# Fitting a nanobody to a DUF982 protein

We start with a 124-residue nanobody whose three binding loops rest on a largely helical surface of our target, a DUF982 domain-containing protein from Mesorhizobium.

The target: MSELILPTPMRIKPHGSDTIRDVATLRDASEILIDWRQAKRGPFYQAAREKVEAALETQRGAAEAQEAFAALCSHAGVLVR

The starting design: QVQLQESGGGLVQPGGSLRLSCAASGRTSSILIMGWFRQAPGKGREFVASIRLLSGRTDYTDSVKGRFTISRDNAKNTMYLQMNNLKPEDTATYYCARIPFSSRNPRDPRNAHWGQGTQVTVSS

Predicted starting complex, target first:
């Protein structure tokens, strides 16, 4: 099965990183979530995780998953642009 | 649902090699981390190796580093474990596993989703 493509590609600069990561698919977003600091896995993280996981399983809801993921990244101050 | 099917186990002499395969079928688009665990008679399941399917990043338990190589072929939804220089201590049932990406401890067997297992026996 193909990866879900996000409606709008995102760019993320994780804290403590010199590298901007491109997020064009839900699988790209999942790699960001896997690396998310355990101590920082609060309600925004849980919402993003649930939506991304559900969208990967159902192959639907990429826009809703992206919205939750973007809210997490904005809350954490890592969203670029 | 996801189905996991292991293959490639067998009987080998010490120093020998085996290649295990794990084919995933069903709703494979949600599988992000796969791995191998093993269970010797009378022991609990122990982590062997894992791989992140997108990035290819791997993790190995210390006792297999340098001897075992985990890999994947995403087009075939298949993960492999190349086992070289096998030792009697490697004798176990080897389980393919899907590891949840939100797991606090990816090496913890309690959170994994399992295949049926394949027997590896290393004996002279």

Every structure and effect we discuss is a model's prediction, plausible but unverified by experiment. Numbering is sequential along each chain, without an antibody scheme.

In CDR1, binder Leu32 lies against target Ser30 and Leu56. In CDR2, binder Arg52 pairs with target Glu31 and Asp35. In CDR3, binder Phe101 sits among target Leu33, Ile34, Arg49 and Glu53. We make each mutation in the binder, starting from the best design so far, which we call the reference.

## 1. Arg52 to His, Phe101 to Met

Arg52 forms salt bridges with target Glu31 and Asp35, while Phe101 packs around target Leu33 and Ile34. So here's the deal with this variant: it is predicted to bind worse. It has no reliable pose, and we cannot separate the two mutations. We keep the starting design.

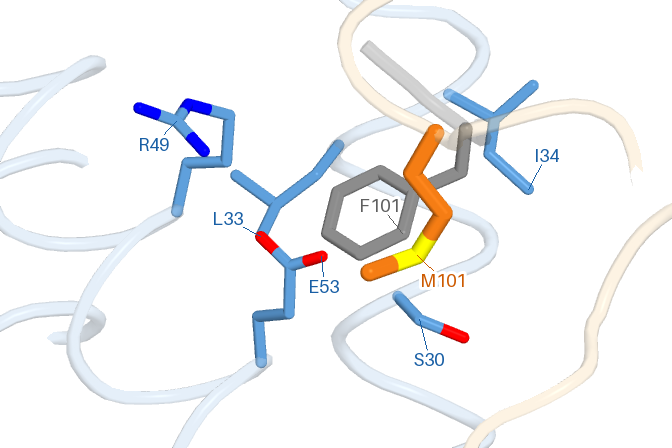
Phe101 to Met, laid onto the reference pose, with the old side chain gray, the new one orange, and target Leu33, Ile34, Arg49 and Glu53 blue. Dashes in these pictures mark polar contacts in a single prediction; the description keeps to bonds found in a majority of the models.

## 2. Arg27 to Leu, Arg104 to Leu

Binder Arg27 grazes target Glu57, and Arg104 rests on target Gln38. These mutations render the binder neither more nor less potent in the model, so the reference stays. Leu27 packs against target Glu57, and Leu104 only brushes the target. Binder Ser55 gains a hydrogen bond while Ser29 and Ser102 lose bonds, perhaps an even trade.

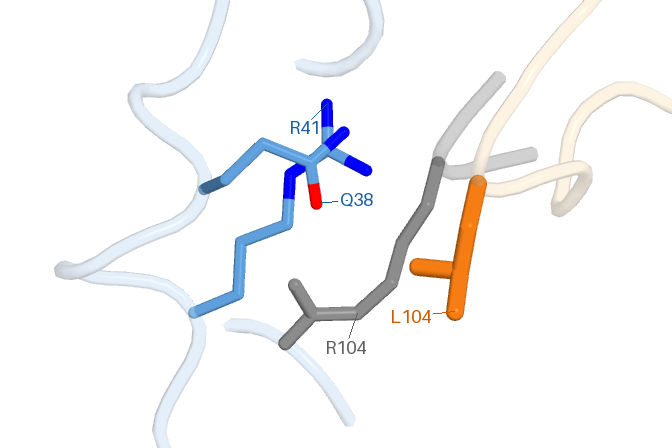
Arg104 to Leu, beside target Gln38 and Arg41.

## 3. Leu32 to Glu, Ser102 to Asn

Leu32 touches target Ser30 and Leu56; Ser102 makes a backbone hydrogen bond to target Arg41. Basically, this pair pushes predicted binding downward, and we drop it. No dependable pose emerges. A charge beside target Leu56 may be costly, but Asn102 could also be responsible.

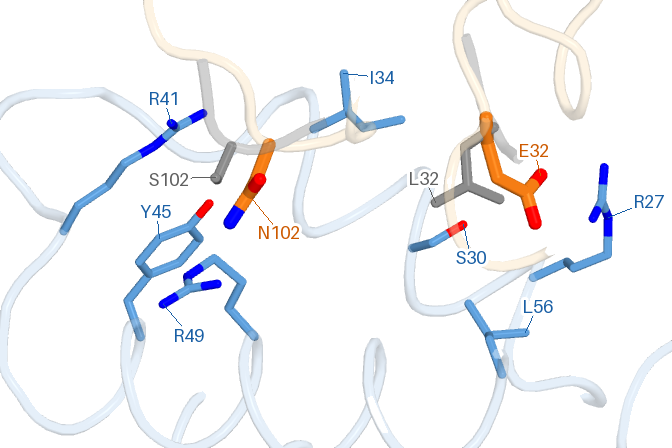
Leu32 to Glu and Ser102 to Asn, laid onto the reference pose near target Ser30, Arg41, Arg49 and Leu56.

## 4. Arg52 to His

Arg52 bridges target Glu31 and Asp35 and leans on target Ile34. This variant is predicted to be affinity-lowering, so the reference holds. The pose is uncertain, but histidine, shorter and mostly neutral, probably cannot replace those salt bridges.

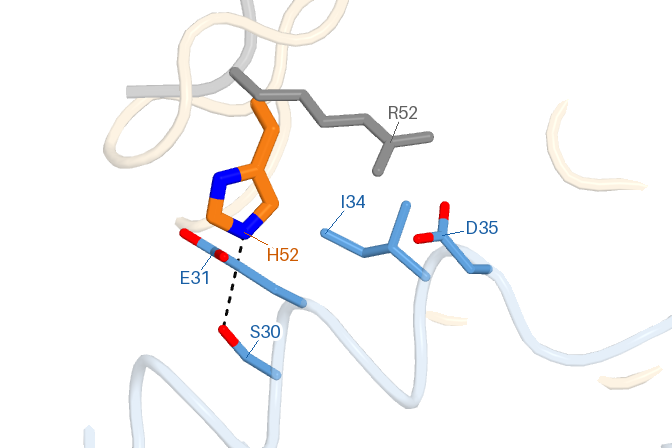
Arg52 to His, beside target Glu31, Ile34 and Asp35.

## 5. Leu53 to Ser, Ser102 to Tyr

Leu53 has no consistent target contact; Ser102 meets target Arg41 and Arg49. The computed outcome is a binder likely on par with the reference, which we retain. Ser53 hydrogen-bonds to target Arg27, and Tyr102 lies along target Arg49 and Glu53, bonding to the latter. Losing the backbone bond to target Arg41 and Arg104's packing on target Gln38 may offset this.

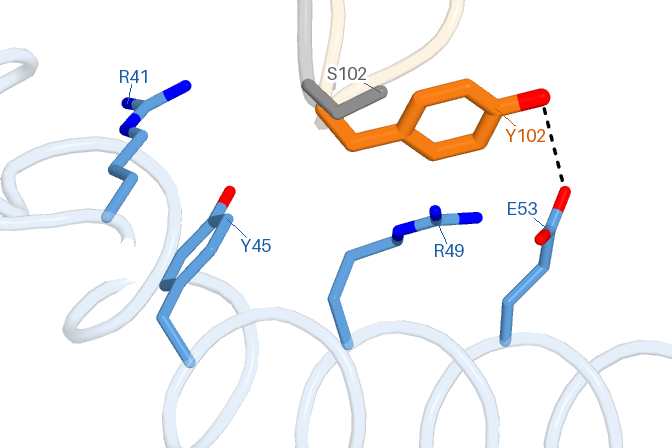
Ser102 to Tyr, among target Arg41, Tyr45, Arg49 and Glu53.

## 6. Ser102 to Tyr

Now we change only Ser102, which bonds to target Arg41 and touches target Arg49. In this mutant, predicted binding is enhanced, and it becomes our reference. Tyr102 keeps the backbone bond and extends its packing to target Glu53, its broad ring probably covering surface that serine cannot. The comparison suggests Ser53 cancels this benefit in design 5.

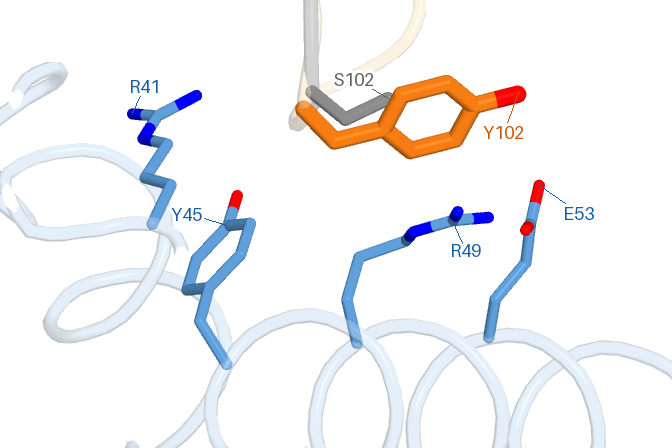
Ser102 to Tyr, with target Arg41, Tyr45, Arg49 and Glu53.

## 7. Leu54 to Glu

Leu54 rests against target Arg27 and Glu31. Here's the deal with Glu54: it is expected to bind far worse, and we discard it. We have no trustworthy pose, though repulsion from target Glu31 and nearby Asp28 is a plausible cause.

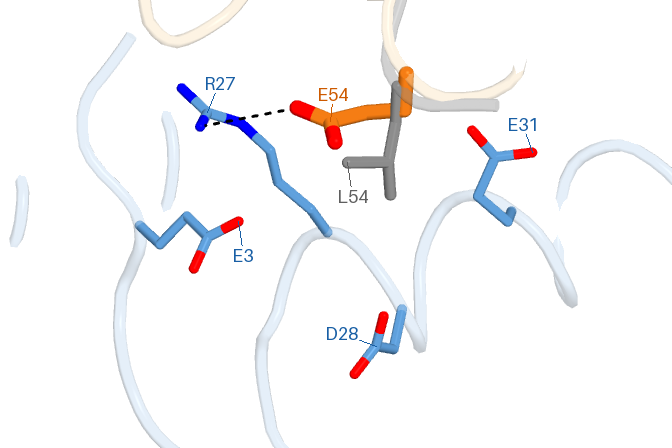
Leu54 to Glu, near target Arg27, Asp28 and Glu31.

## 8. Arg52 to Tyr, Arg104 to Tyr

Arg52 pairs with target Glu31 and Asp35; Arg104 holds target Gln38 through packing and a backbone bond. The tyrosines render the modelled binder far less potent, so both arginines stay. The pose is unresolved. Lost salt bridges would fit design 4, but we cannot apportion the damage.

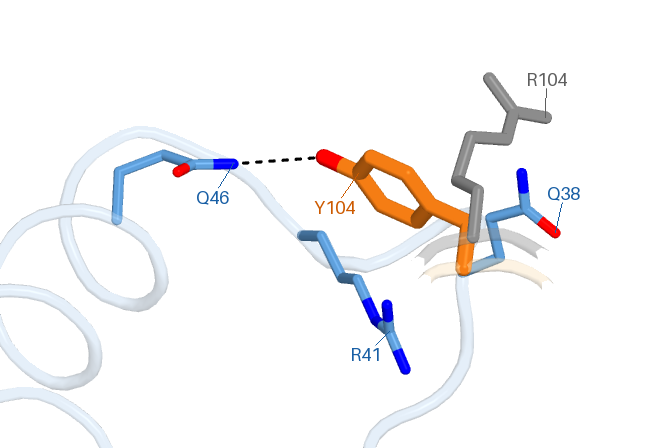
Arg104 to Tyr, near target Gln38, Arg41 and Gln46.

## 9. Ile31 to Val

Ile31 only skims target Arg27. Basically, trimming it to valine pushes predicted binding upward, and we carry Val31 forward alongside Tyr102. Valine makes no persistent contact with the target, so the contacts do not explain the gain.

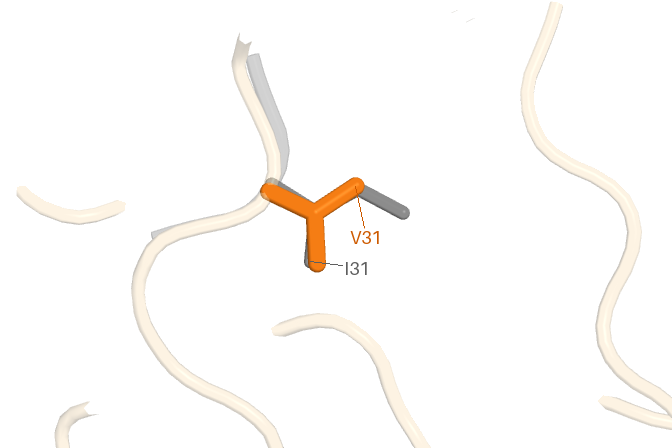
Ile31 to Val, with no target residue close enough to draw.

## 10. Ser55 to Thr, Tyr102 to Arg

Ser55 grazes target Glu31. Tyr102 covers target Arg49 and Glu53, with hydrogen bonds to target Arg41 and now Glu53. This variant comes out as strongly affinity-lowering in the prediction, and we set it aside. Without a credible pose, we cannot yet blame either mutation.

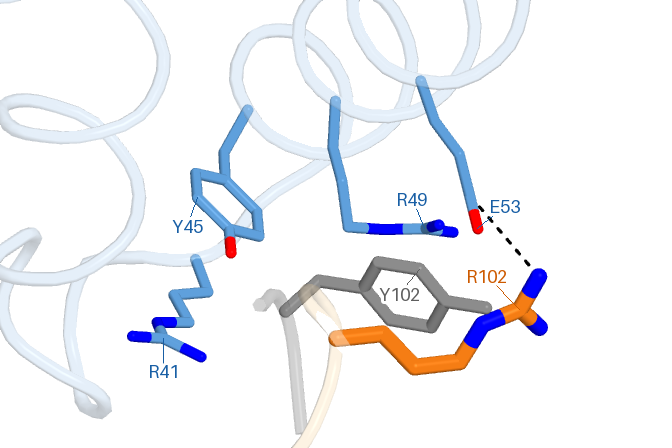
Tyr102 to Arg, among target Arg41, Tyr45, Arg49 and Glu53.

## 11. Tyr102 to Arg

Here we replace only Tyr102, the partner of target Arg41, Arg49 and Glu53. The computed outcome is a binder likely looser than the reference, so tyrosine stays. Arg102 makes a salt bridge with target Glu53 but loses the backbone bond to target Arg41, and packing shifts at binder Leu32 and Phe101. Charge pairing apparently cannot make up for the ring's fit.

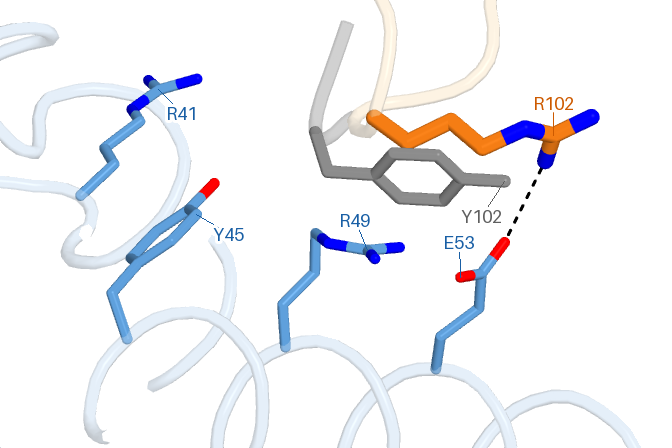
Tyr102 to Arg, with target Arg41, Tyr45, Arg49 and Glu53.

## 12. Tyr102 to Asn, Arg104 to His

Tyr102 lies across target Arg49 and Glu53, and Arg104's backbone bonds to target Gln38. In this mutant, predicted binding is greatly diminished, and the reference stands. No pose is convincing. Removing the ring probably costs packing, although His104 may contribute too.

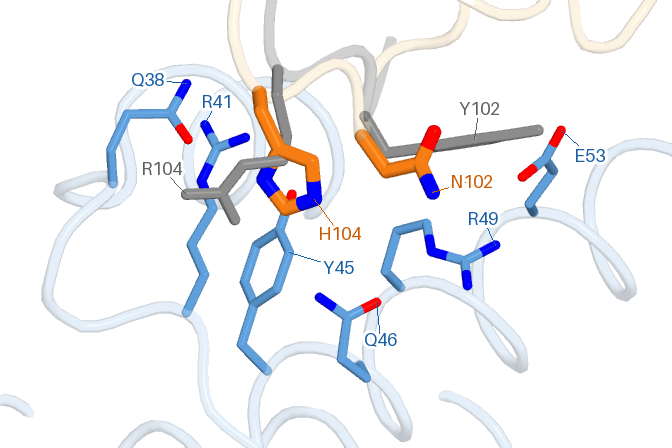
Tyr102 to Asn and Arg104 to His, near target Gln38, Arg41, Arg49 and Glu53.

## 13. Phe101 to Leu

Phe101 nestles among target Ser30, Leu33, Ile34, Arg49 and Glu53. Here's the deal with leucine: it is predicted to bind far worse, so we keep phenylalanine. The model cannot place this variant confidently. Being hydrophobic seems insufficient here; the site probably needs the larger, flat ring.

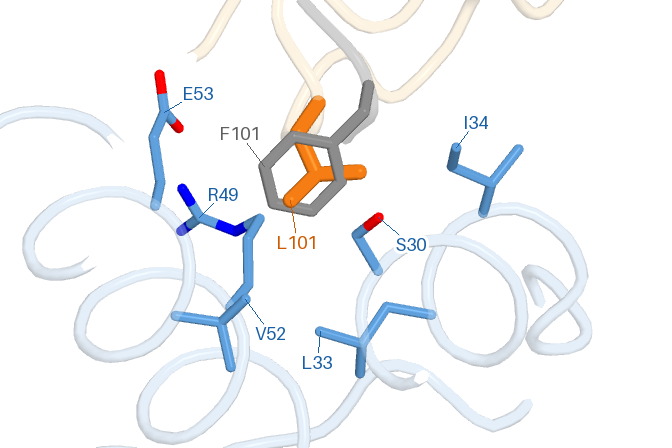
Phe101 to Leu, among target Ser30, Leu33, Ile34, Arg49, Val52 and Glu53.

## 14. Ser29 to Leu

Ser29 hydrogen-bonds to target Gln59 and the backbone of target Leu56. Leucine renders the binder more potent in the model, and it joins the reference. Leu29 packs against target Gln59 while its backbone bonds to target Arg27. These contacts may outweigh serine's, since exposed hydrogen bonds compete with water.

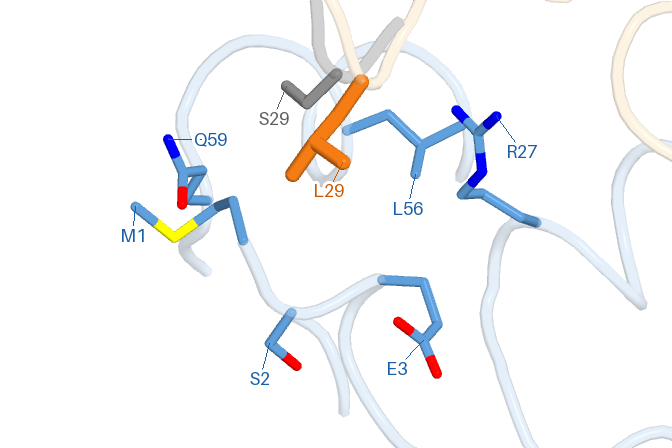
Ser29 to Leu, near target Arg27, Leu56 and Gln59.

## 15. Leu32 to Ile, Arg98 to Lys

Leu32 now rests on target Arg27, while Arg98 hardly reaches target Glu53 and Glu57. Basically, this pair pushes predicted binding sharply upward, and we adopt both. Ile32 contacts target Arg27, Ser30 and Leu56, and Lys98 forms a salt bridge with target Glu57.

Elsewhere, binder Arg27 bonds to target Thr58's backbone, Val31's backbone bonds to target Arg27, and Phe101 reaches target Val52, though Leu29 leaves target Gln59. The loops seem to seat better, but neither mutation can take sole credit.

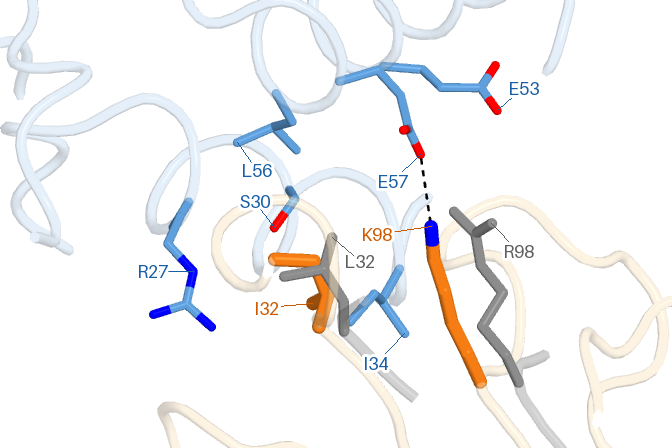
Leu32 to Ile and Arg98 to Lys, near target Arg27, Ser30, Leu56 and Glu57.

## 16. Tyr102 to Ile

Tyr102 still bonds to target Arg41 and Glu53 and lies along target Arg49. This variant is predicted to be strongly affinity-lowering, and we leave it behind. Ile102 packs against target Arg49 and Glu53 but loses the hydrogen bonds. Binder Phe101 shifts, and Arg104 stops packing on target Gln38. Tyrosine probably helps position the whole loop.

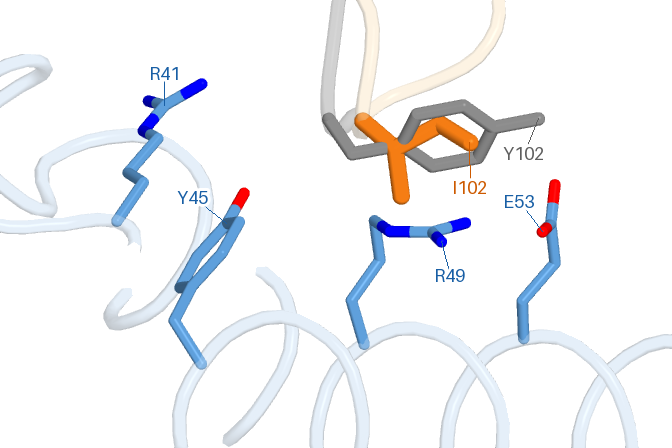
Tyr102 to Ile, among target Arg41, Tyr45, Arg49 and Glu53.

## 17. Arg27 to Leu

Binder Arg27 now hydrogen-bonds to the backbone of target Glu57 and Thr58. The computed outcome is a binder likely much looser than the reference, so arginine stays. Leucine's side chain cannot make those bonds and finds no stable contact. Design 2 may tolerate this mutation because Arg27 is scarcely engaged in the starting design.

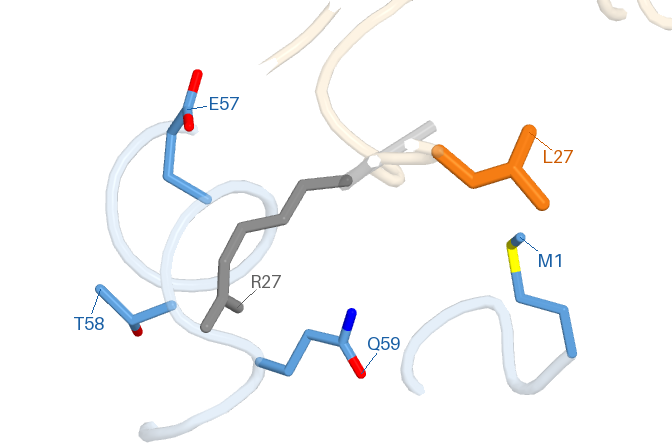
Binder Arg27 to Leu, near target Glu57, Thr58 and Gln59.

## What this target wants

Our best is design 15, predicted to bind far better than the start, with a confidently modelled interface. It carries Ser29 to Leu, Ile31 to Val, Leu32 to Ile, Arg98 to Lys and Ser102 to Tyr.

Its sequence: QVQLQESGGGLVQPGGSLRLSCAASGRTLSVIIMGWFRQAPGKGREFVASIRLLSGRTDYTDSVKGRFTISRDNAKNTMYLQMNNLKPEDTATYYCAKIPFYSRNPRDPRNAHWGQGTQVTVSS

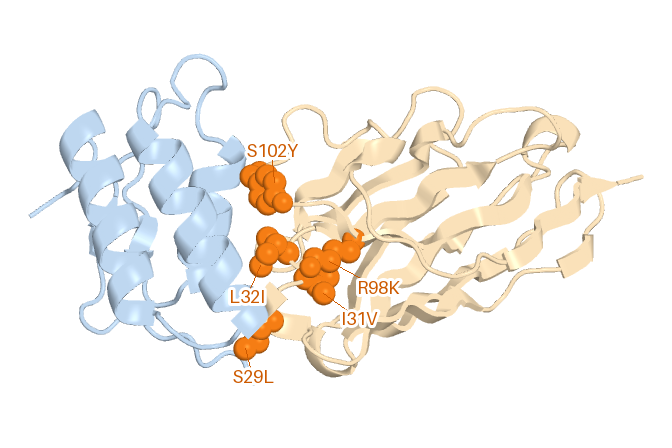
The final complex, target pale blue and binder pale orange, with side chains that differ from the start as orange spheres.

The predictions favor an aromatic pair in CDR3: Phe101 against target Leu33, Ile34 and Val52, and Tyr102 across target Arg49 and Glu53, its backbone bonded to target Arg41. Around them they favor positive side chains: Arg52 for target Glu31 and Asp35, and binder Arg27 for the backbone of target Glu57 and Thr58. They also favor aliphatic residues at binder positions 29, 31 and 54, and Ile32 together with Lys98, which pairs with target Glu57.

They disfavor an acid at binder position 54, histidine at 52, and trading either aromatic ring for the alternatives we have seen. And they suggest rechecking a tolerated mutation whenever the interface shifts, because a marginal residue can become an anchor.